The target was an HTH iclR-type domain-containing protein from Thermococci.

Target sequence: MKNVKVLEALGDGPKTIEEIAEKTGVPAMEVRRYLLRFVEQGKVESYQKDGKLYWKLKEKDELEEEFKYV

Starting nanobody (VHH), numbered sequentially along the chain: QVQLQESGGGLVQPGGSLRLSCAASGFTFSLYPMSWVRQAPGEGREWVSYISPIRGTTYYARSVKGRFTIARDNVKNTLYLLMDSLKSDDTAVYYCARHRNFRFSFDNIDHWGQGTQVTVSS

Structure prediction before any mutation:
Amino acid sequence: MKNVKVLEALGDGPKTIEEIAEKTGVPAMEVRRYLLRFVEQGKVESYQKDGKLYWKLKEKDELEEEFKYV
Amino acid sequence: QVQLQESGGGLVQPGGSLRLSCAASGFTFSLYPMSWVRQAPGEGREWVSYISPIRGTTYYARSVKGRFTIARDNVKNTLYLLMDSLKSDDTAVYYCARHRNFRFSFDNIDHWGQGTQVTVSS
């Protein structure tokens, strides 16, 4: 599935839309749509560096929150 | 519609082992973080283990670390909990839980299975 490929492409580090499109074979406009949906779902975030927009996974360690009693 | 169905529970002696399974359907399993959560009689639900979908990073409660192993099979859409060196304190209903997103907080669990009973007694 294209959305899975786009998310998996971020597994080894942040990338631009163009880098994700090249790696996955998914057209850049579709990559952008999937990334925006992933942002809404809290799976991805973006930041700017050196005039370029990068996208990265939000797989943060949140063990600071207590899970003991849900 | 999202479904999570646990299996593999049972009665086991202290020091024994079990493998729990959770069959997932109705969603793209490989995109979601998954957890095992347990509930002992008369107690609240206790987080046991968590596995991320993309990197496969695992986390464990201190009470089970070194004894339990969480794993996922994204081809079979199945989550596992391998339990070794079981103790009486591990007696509980074990639930498969799906997280809404990658945030590691209790309010991000949006679906639960029905649970499978694990009983550790001599």

All structures and binding outcomes described here were computed, and none was measured experimentally.

The first mutant carried R55Y in CDR2, and scoring suggested poorer binding than for the starting design, which remained the baseline. The replacement exchanged a flexible, positively charged side chain for a neutral aromatic one. Neither binder could be placed reliably on the target, so no contact explained the loss.

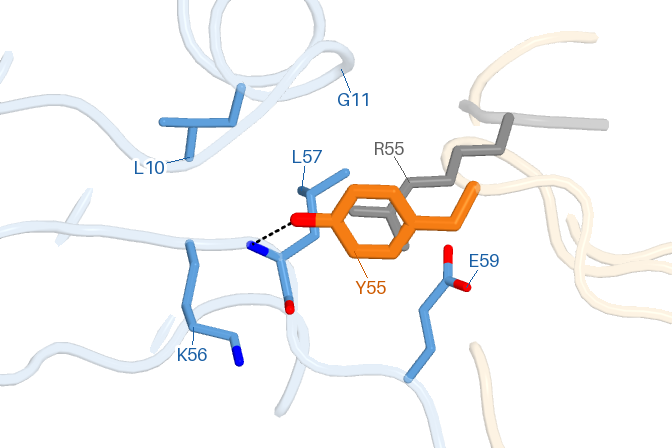
R55Y beside target Leu10, Gly11, Leu57 and Glu59, with the old side chain gray, the new one orange and target residues blue. Only one of the repeated predictions is pictured each time, with dashes for its possible hydrogen bonds; a bond that most other predictions lack is treated as absent in the text.

With F106Y in CDR3, the binder was predicted to grip the target about as well as before. The added hydroxyl left the binding mode unresolved, and the baseline kept Phe106.

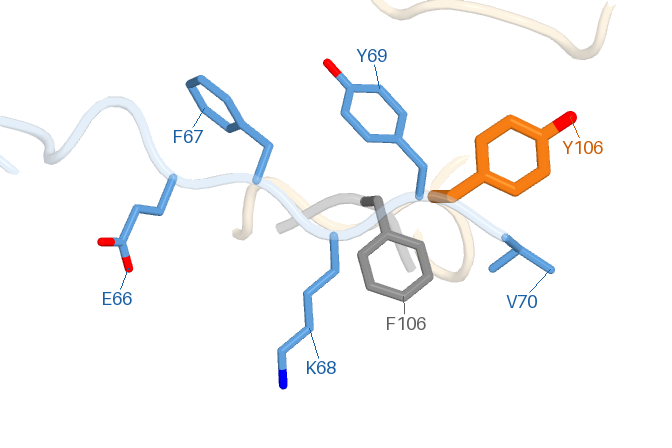
F106Y with target residues Glu66 to Val70.

The N101G mutant, also in CDR3, seemed in the models to bind about as strongly as the baseline. Glycine removed an amide and allowed more backbone freedom, but the binder's placement stayed uncertain, and the replacement was not kept.

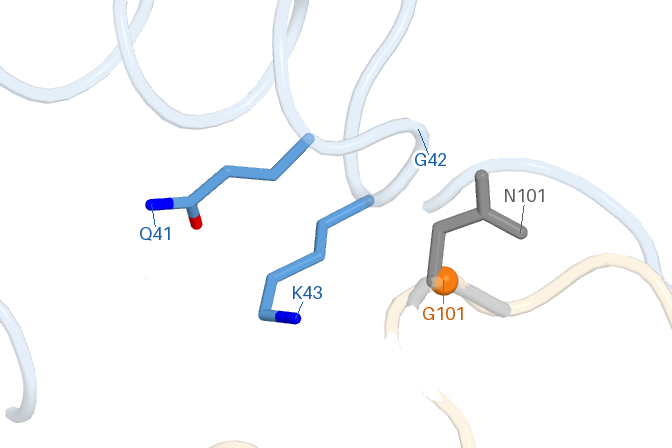
N101G with target Gln41, Gly42 and Lys43.

Relative to the baseline, L31Q in CDR1 was predicted to disfavor complex formation and was dropped. A polar amide may have suited this position less well than a hydrophobic side chain, although there was no dependable model of either complex to show why.

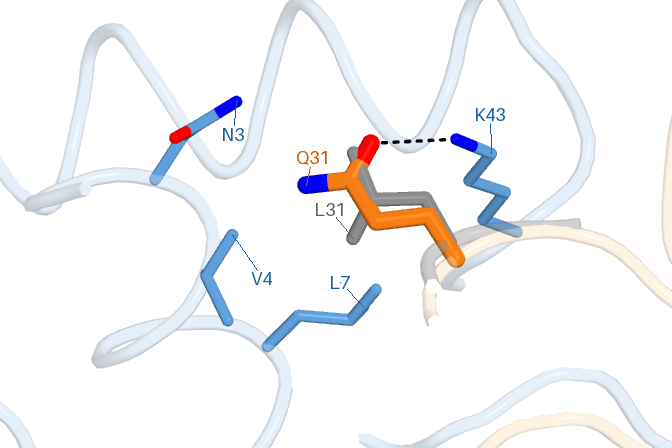
L31Q with target Asn3, Val4, Leu7 and Lys43.

For L31I, the computed outcome was no change in engagement of the target, and Leu31 stayed. Contacts again could not be assigned, but tolerance of an equally large aliphatic side chain fitted a hydrophobic preference.

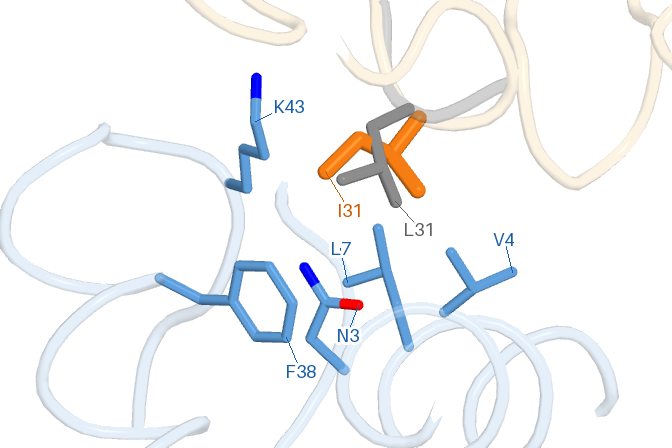
L31I with target Val4, Leu7, Phe38 and Lys43.

L31R weakened the predicted association relative to the baseline and was set aside. The binding geometry remained uncertain. Taken with glutamine and isoleucine, the arginine result suggested that binder position 31 was better nonpolar than polar or charged.

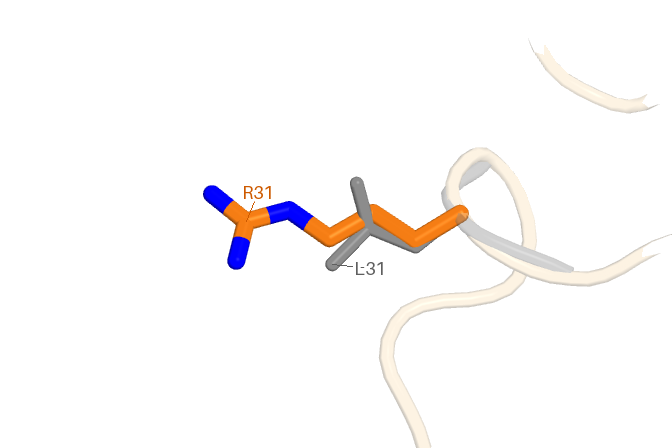
L31R, with the old binder laid onto the new pose and no target residue near enough to draw.

Scoring Y59W in CDR2 suggested better binding, and this mutant became the baseline. Whereas the Tyr59 binder had no well-defined position on the target, the mutant did, with Trp59 resting against target Leu63. The larger indole ring plausibly offered this helical leucine more nonpolar surface.

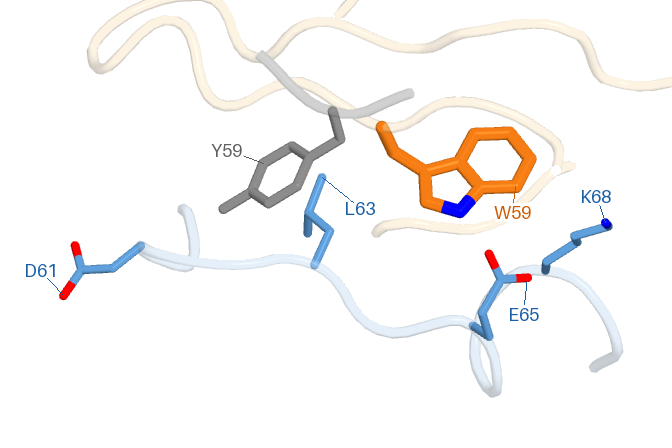
Y59W with target Asp61, Leu63, Glu65 and Lys68.

With R55K and T57R together in CDR2, the modelled grip was about the same, and neither was retained. Like Arg55, Lys55 lay against target Leu57 and Glu59, made backbone-mediated hydrogen bonds with Glu59 and formed a salt bridge with Asp61. Binder Thr57 had hydrogen-bonded to the backbone of target Lys60 and touched Glu62 and Leu63. Arg57 kept the Leu63 contact and engaged Asp61 through packing, a salt bridge and a hydrogen bond to its backbone. The extra charge pair thus came with no net benefit, though opposing effects of the two replacements could not be excluded.

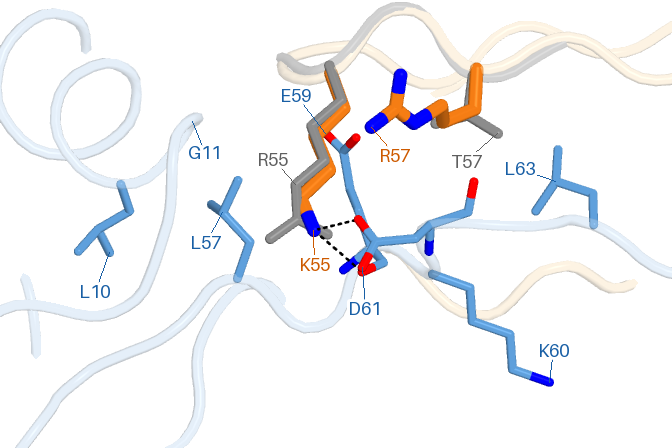
R55K and T57R with target Leu57, Glu59, Lys60, Asp61 and Leu63.

The mutant combining Y32L in CDR1 with P53A in CDR2 was predicted to bind more strongly than the baseline, and both replacements were carried forward. Tyr32 had made no persistent contact, while Leu32 grazed target Lys43. Pro53 had leaned on target Glu59, whereas Ala53 hydrogen-bonded to it through the binder backbone. Alanine has the backbone NH that proline lacks, which offered a possible explanation, but this mutant could not separate the two effects.

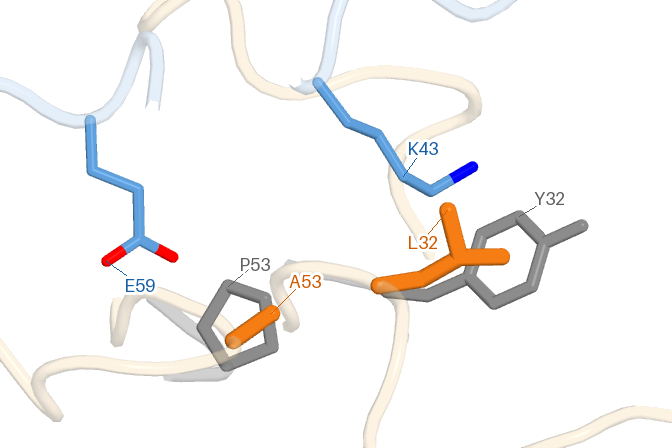
Y32L and P53A with target Lys43 and Glu59.

W59Q appeared to disfavor complex formation in the models, so the baseline kept Trp59. The indole by then covered target Leu63, Glu65 and Phe67, of which glutamine reached only Leu63. Binder Thr57 also lost its contact with Leu63, although Phe106 gained one with target Val70. The result supported a preference for a broad aromatic surface at position 59.

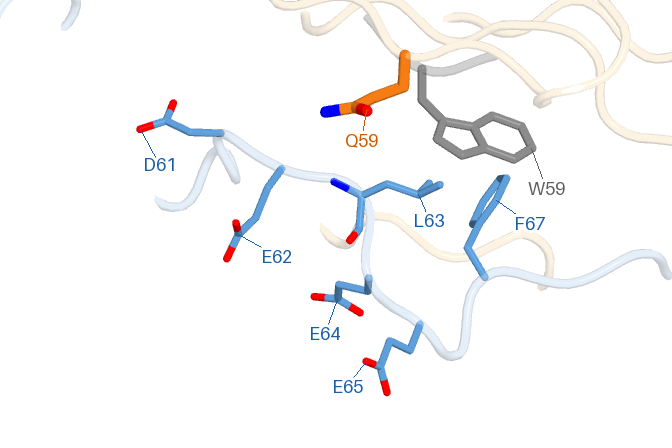
W59Q with target Leu63, Glu65, Phe67 and their neighbors.

The computed outcome of P33A in CDR1 was improved engagement of the target, making this mutant the baseline. Neither proline nor alanine touched the target consistently, and binder Trp47 and Phe104 both lost contact with target Phe67. The contacts therefore did not explain the gain, which might have come from relaxing the loop backbone.

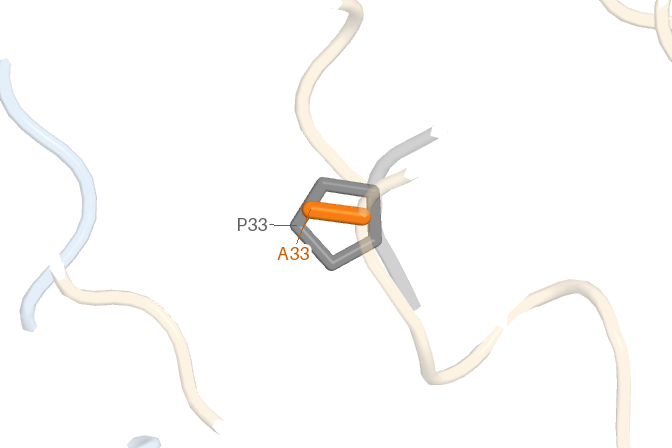
P33A, with no target residue near enough to draw.

Together, L31V and L32D weakened the predicted association, and the baseline was unchanged. Val31 preserved the leucine's contacts with target Val4 and Leu7 and added Lys43, while Asp32 turned a glancing contact with Lys43 into a salt bridge. However, binder Phe102 lost both its packing against target Leu7 and its main-chain hydrogen bond with Gly42. Disturbing CDR3 may have cost more than the salt bridge supplied, but neither replacement could be blamed individually.

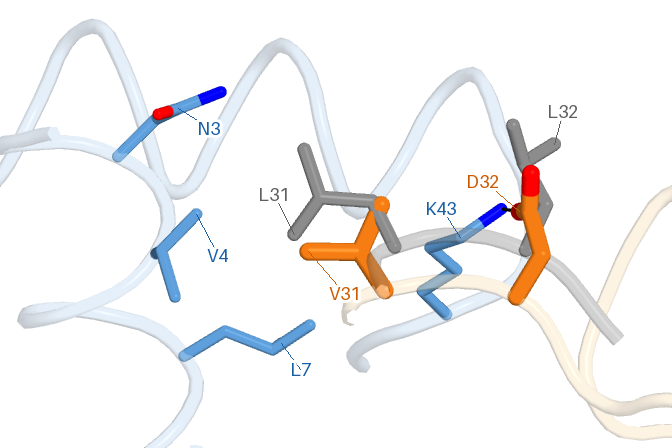
L31V and L32D with target Asn3, Val4, Leu7 and Lys43.

Scoring L32Y suggested better binding, and the original tyrosine returned to the baseline. Like leucine, it only brushed target Lys43, but binder Phe104 regained its contact with target Phe67, hinting at an indirect effect on CDR3. The result also implied that P53A had driven the earlier gain of the Y32L and P53A pair, although Ala33 had since altered the background.

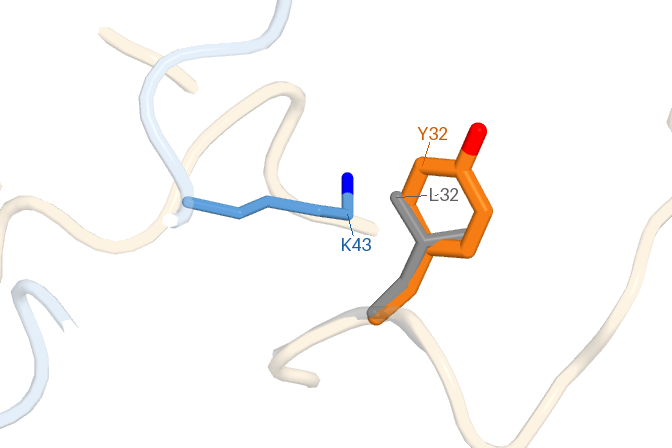
L32Y with target Lys43.

With R55N in CDR2 and R100S in CDR3, the binder was predicted to grip the target far worse, and both were discarded. Arg55 had hydrogen-bonded to the backbones of target Gly11 and Glu59, lain along Leu57 and paired with Asp61, whereas Arg100 had only skimmed Gln41 and Lys43. The mutant could no longer be placed reliably. The richer contacts of Arg55 made its removal the likelier cause, though the pair did not isolate it.

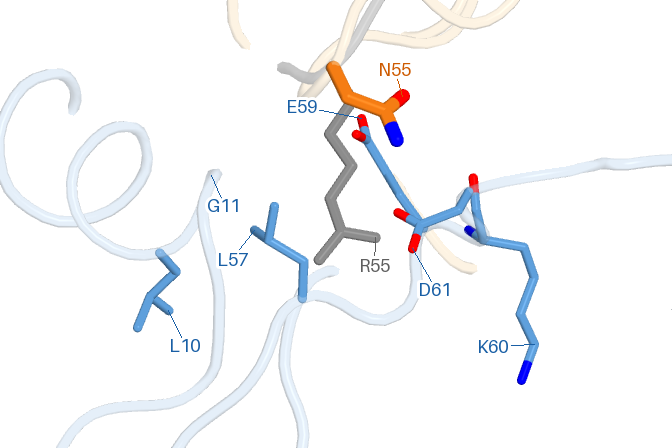
R55N, with the mutant laid onto the earlier design's pose, beside target Gly11, Leu57, Glu59 and Asp61.

The R55S mutant seemed in the models to bind far less strongly than the baseline and was not kept. It too lacked a defined binding mode, so replacing Arg55 alone was enough for a large loss. Serine, short and uncharged, presumably could neither cover target Leu57 nor span the distance from Gly11 to Asp61.

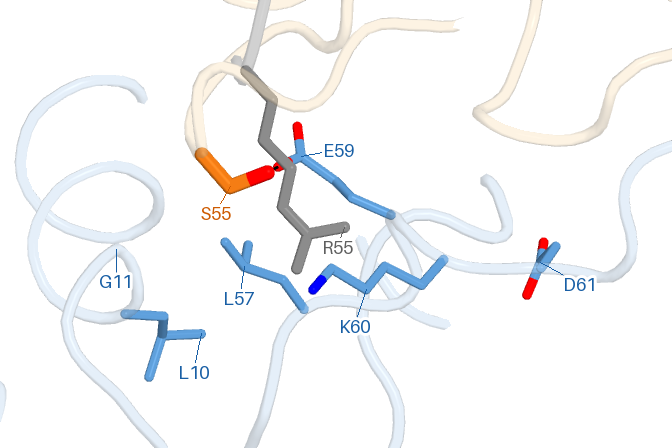
R55S with target Gly11, Leu57, Glu59 and Asp61.

Relative to the baseline, F104W in CDR3 was predicted to disfavor complex formation strongly, and Phe104 was retained. Phenylalanine had contacted target Leu63 and Phe67, whereas tryptophan met Lys60 and Leu63, and binder Thr57 lost its hold on Leu63. The bulkier ring may have fitted this patch poorly. Losing Phe67 was unlikely to be the whole explanation, since the P33A mutant had improved despite losing the same contact.

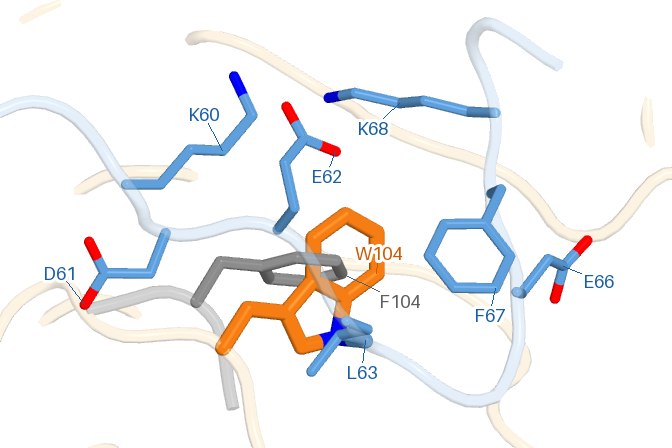
F104W with target Lys60, Leu63, Phe67 and their neighbors.

The best design overall was the baseline obtained with L32Y. It differed from the start by P33A, P53A and Y59W, ranked far above it and had a confidently predicted interface.

Final sequence: QVQLQESGGGLVQPGGSLRLSCAASGFTFSLYAMSWVRQAPGEGREWVSYISAIRGTTWYARSVKGRFTIARDNVKNTLYLLMDSLKSDDTAVYYCARHRNFRFSFDNIDHWGQGTQVTVSS

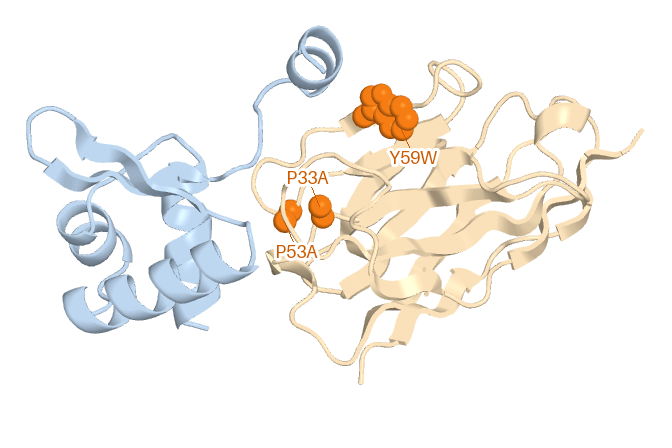
The final complex, with the target pale blue, the binder pale orange and side chains that differ from the start as orange spheres.

Overall, the predictions favored a binder whose CDR2 held the target segment from Leu57 to Asp61. Binder Ala53, Ile54 and Arg55 made backbone hydrogen bonds to target Glu59, and Ile54 also lay against Leu7, Glu8 and Leu57. Position 55 called for a long, positively charged side chain: arginine served, lysine was tolerated alongside T57R, and every mutant with a neutral residue there fared worse.

Hydrophobic contacts flanked this segment. On one side, target Val4, Leu7 and Phe38 suited an aliphatic residue such as leucine at binder position 31, while binder Phe102 touched target Leu7 and bonded to the Gly42 backbone. On the other, target Leu63 was met by binder Thr57, Trp59 and Phe104, the last also reaching Phe67. Ring size mattered by position, with tryptophan preferred at 59 and phenylalanine at 104. The predictions also favored tyrosine over leucine at 32 and alanine over proline at 33 and probably 53. They argued against polar replacements at 31, glutamine at 59 and extra bulk at 104, and neither mutant that added a salt bridge improved predicted binding.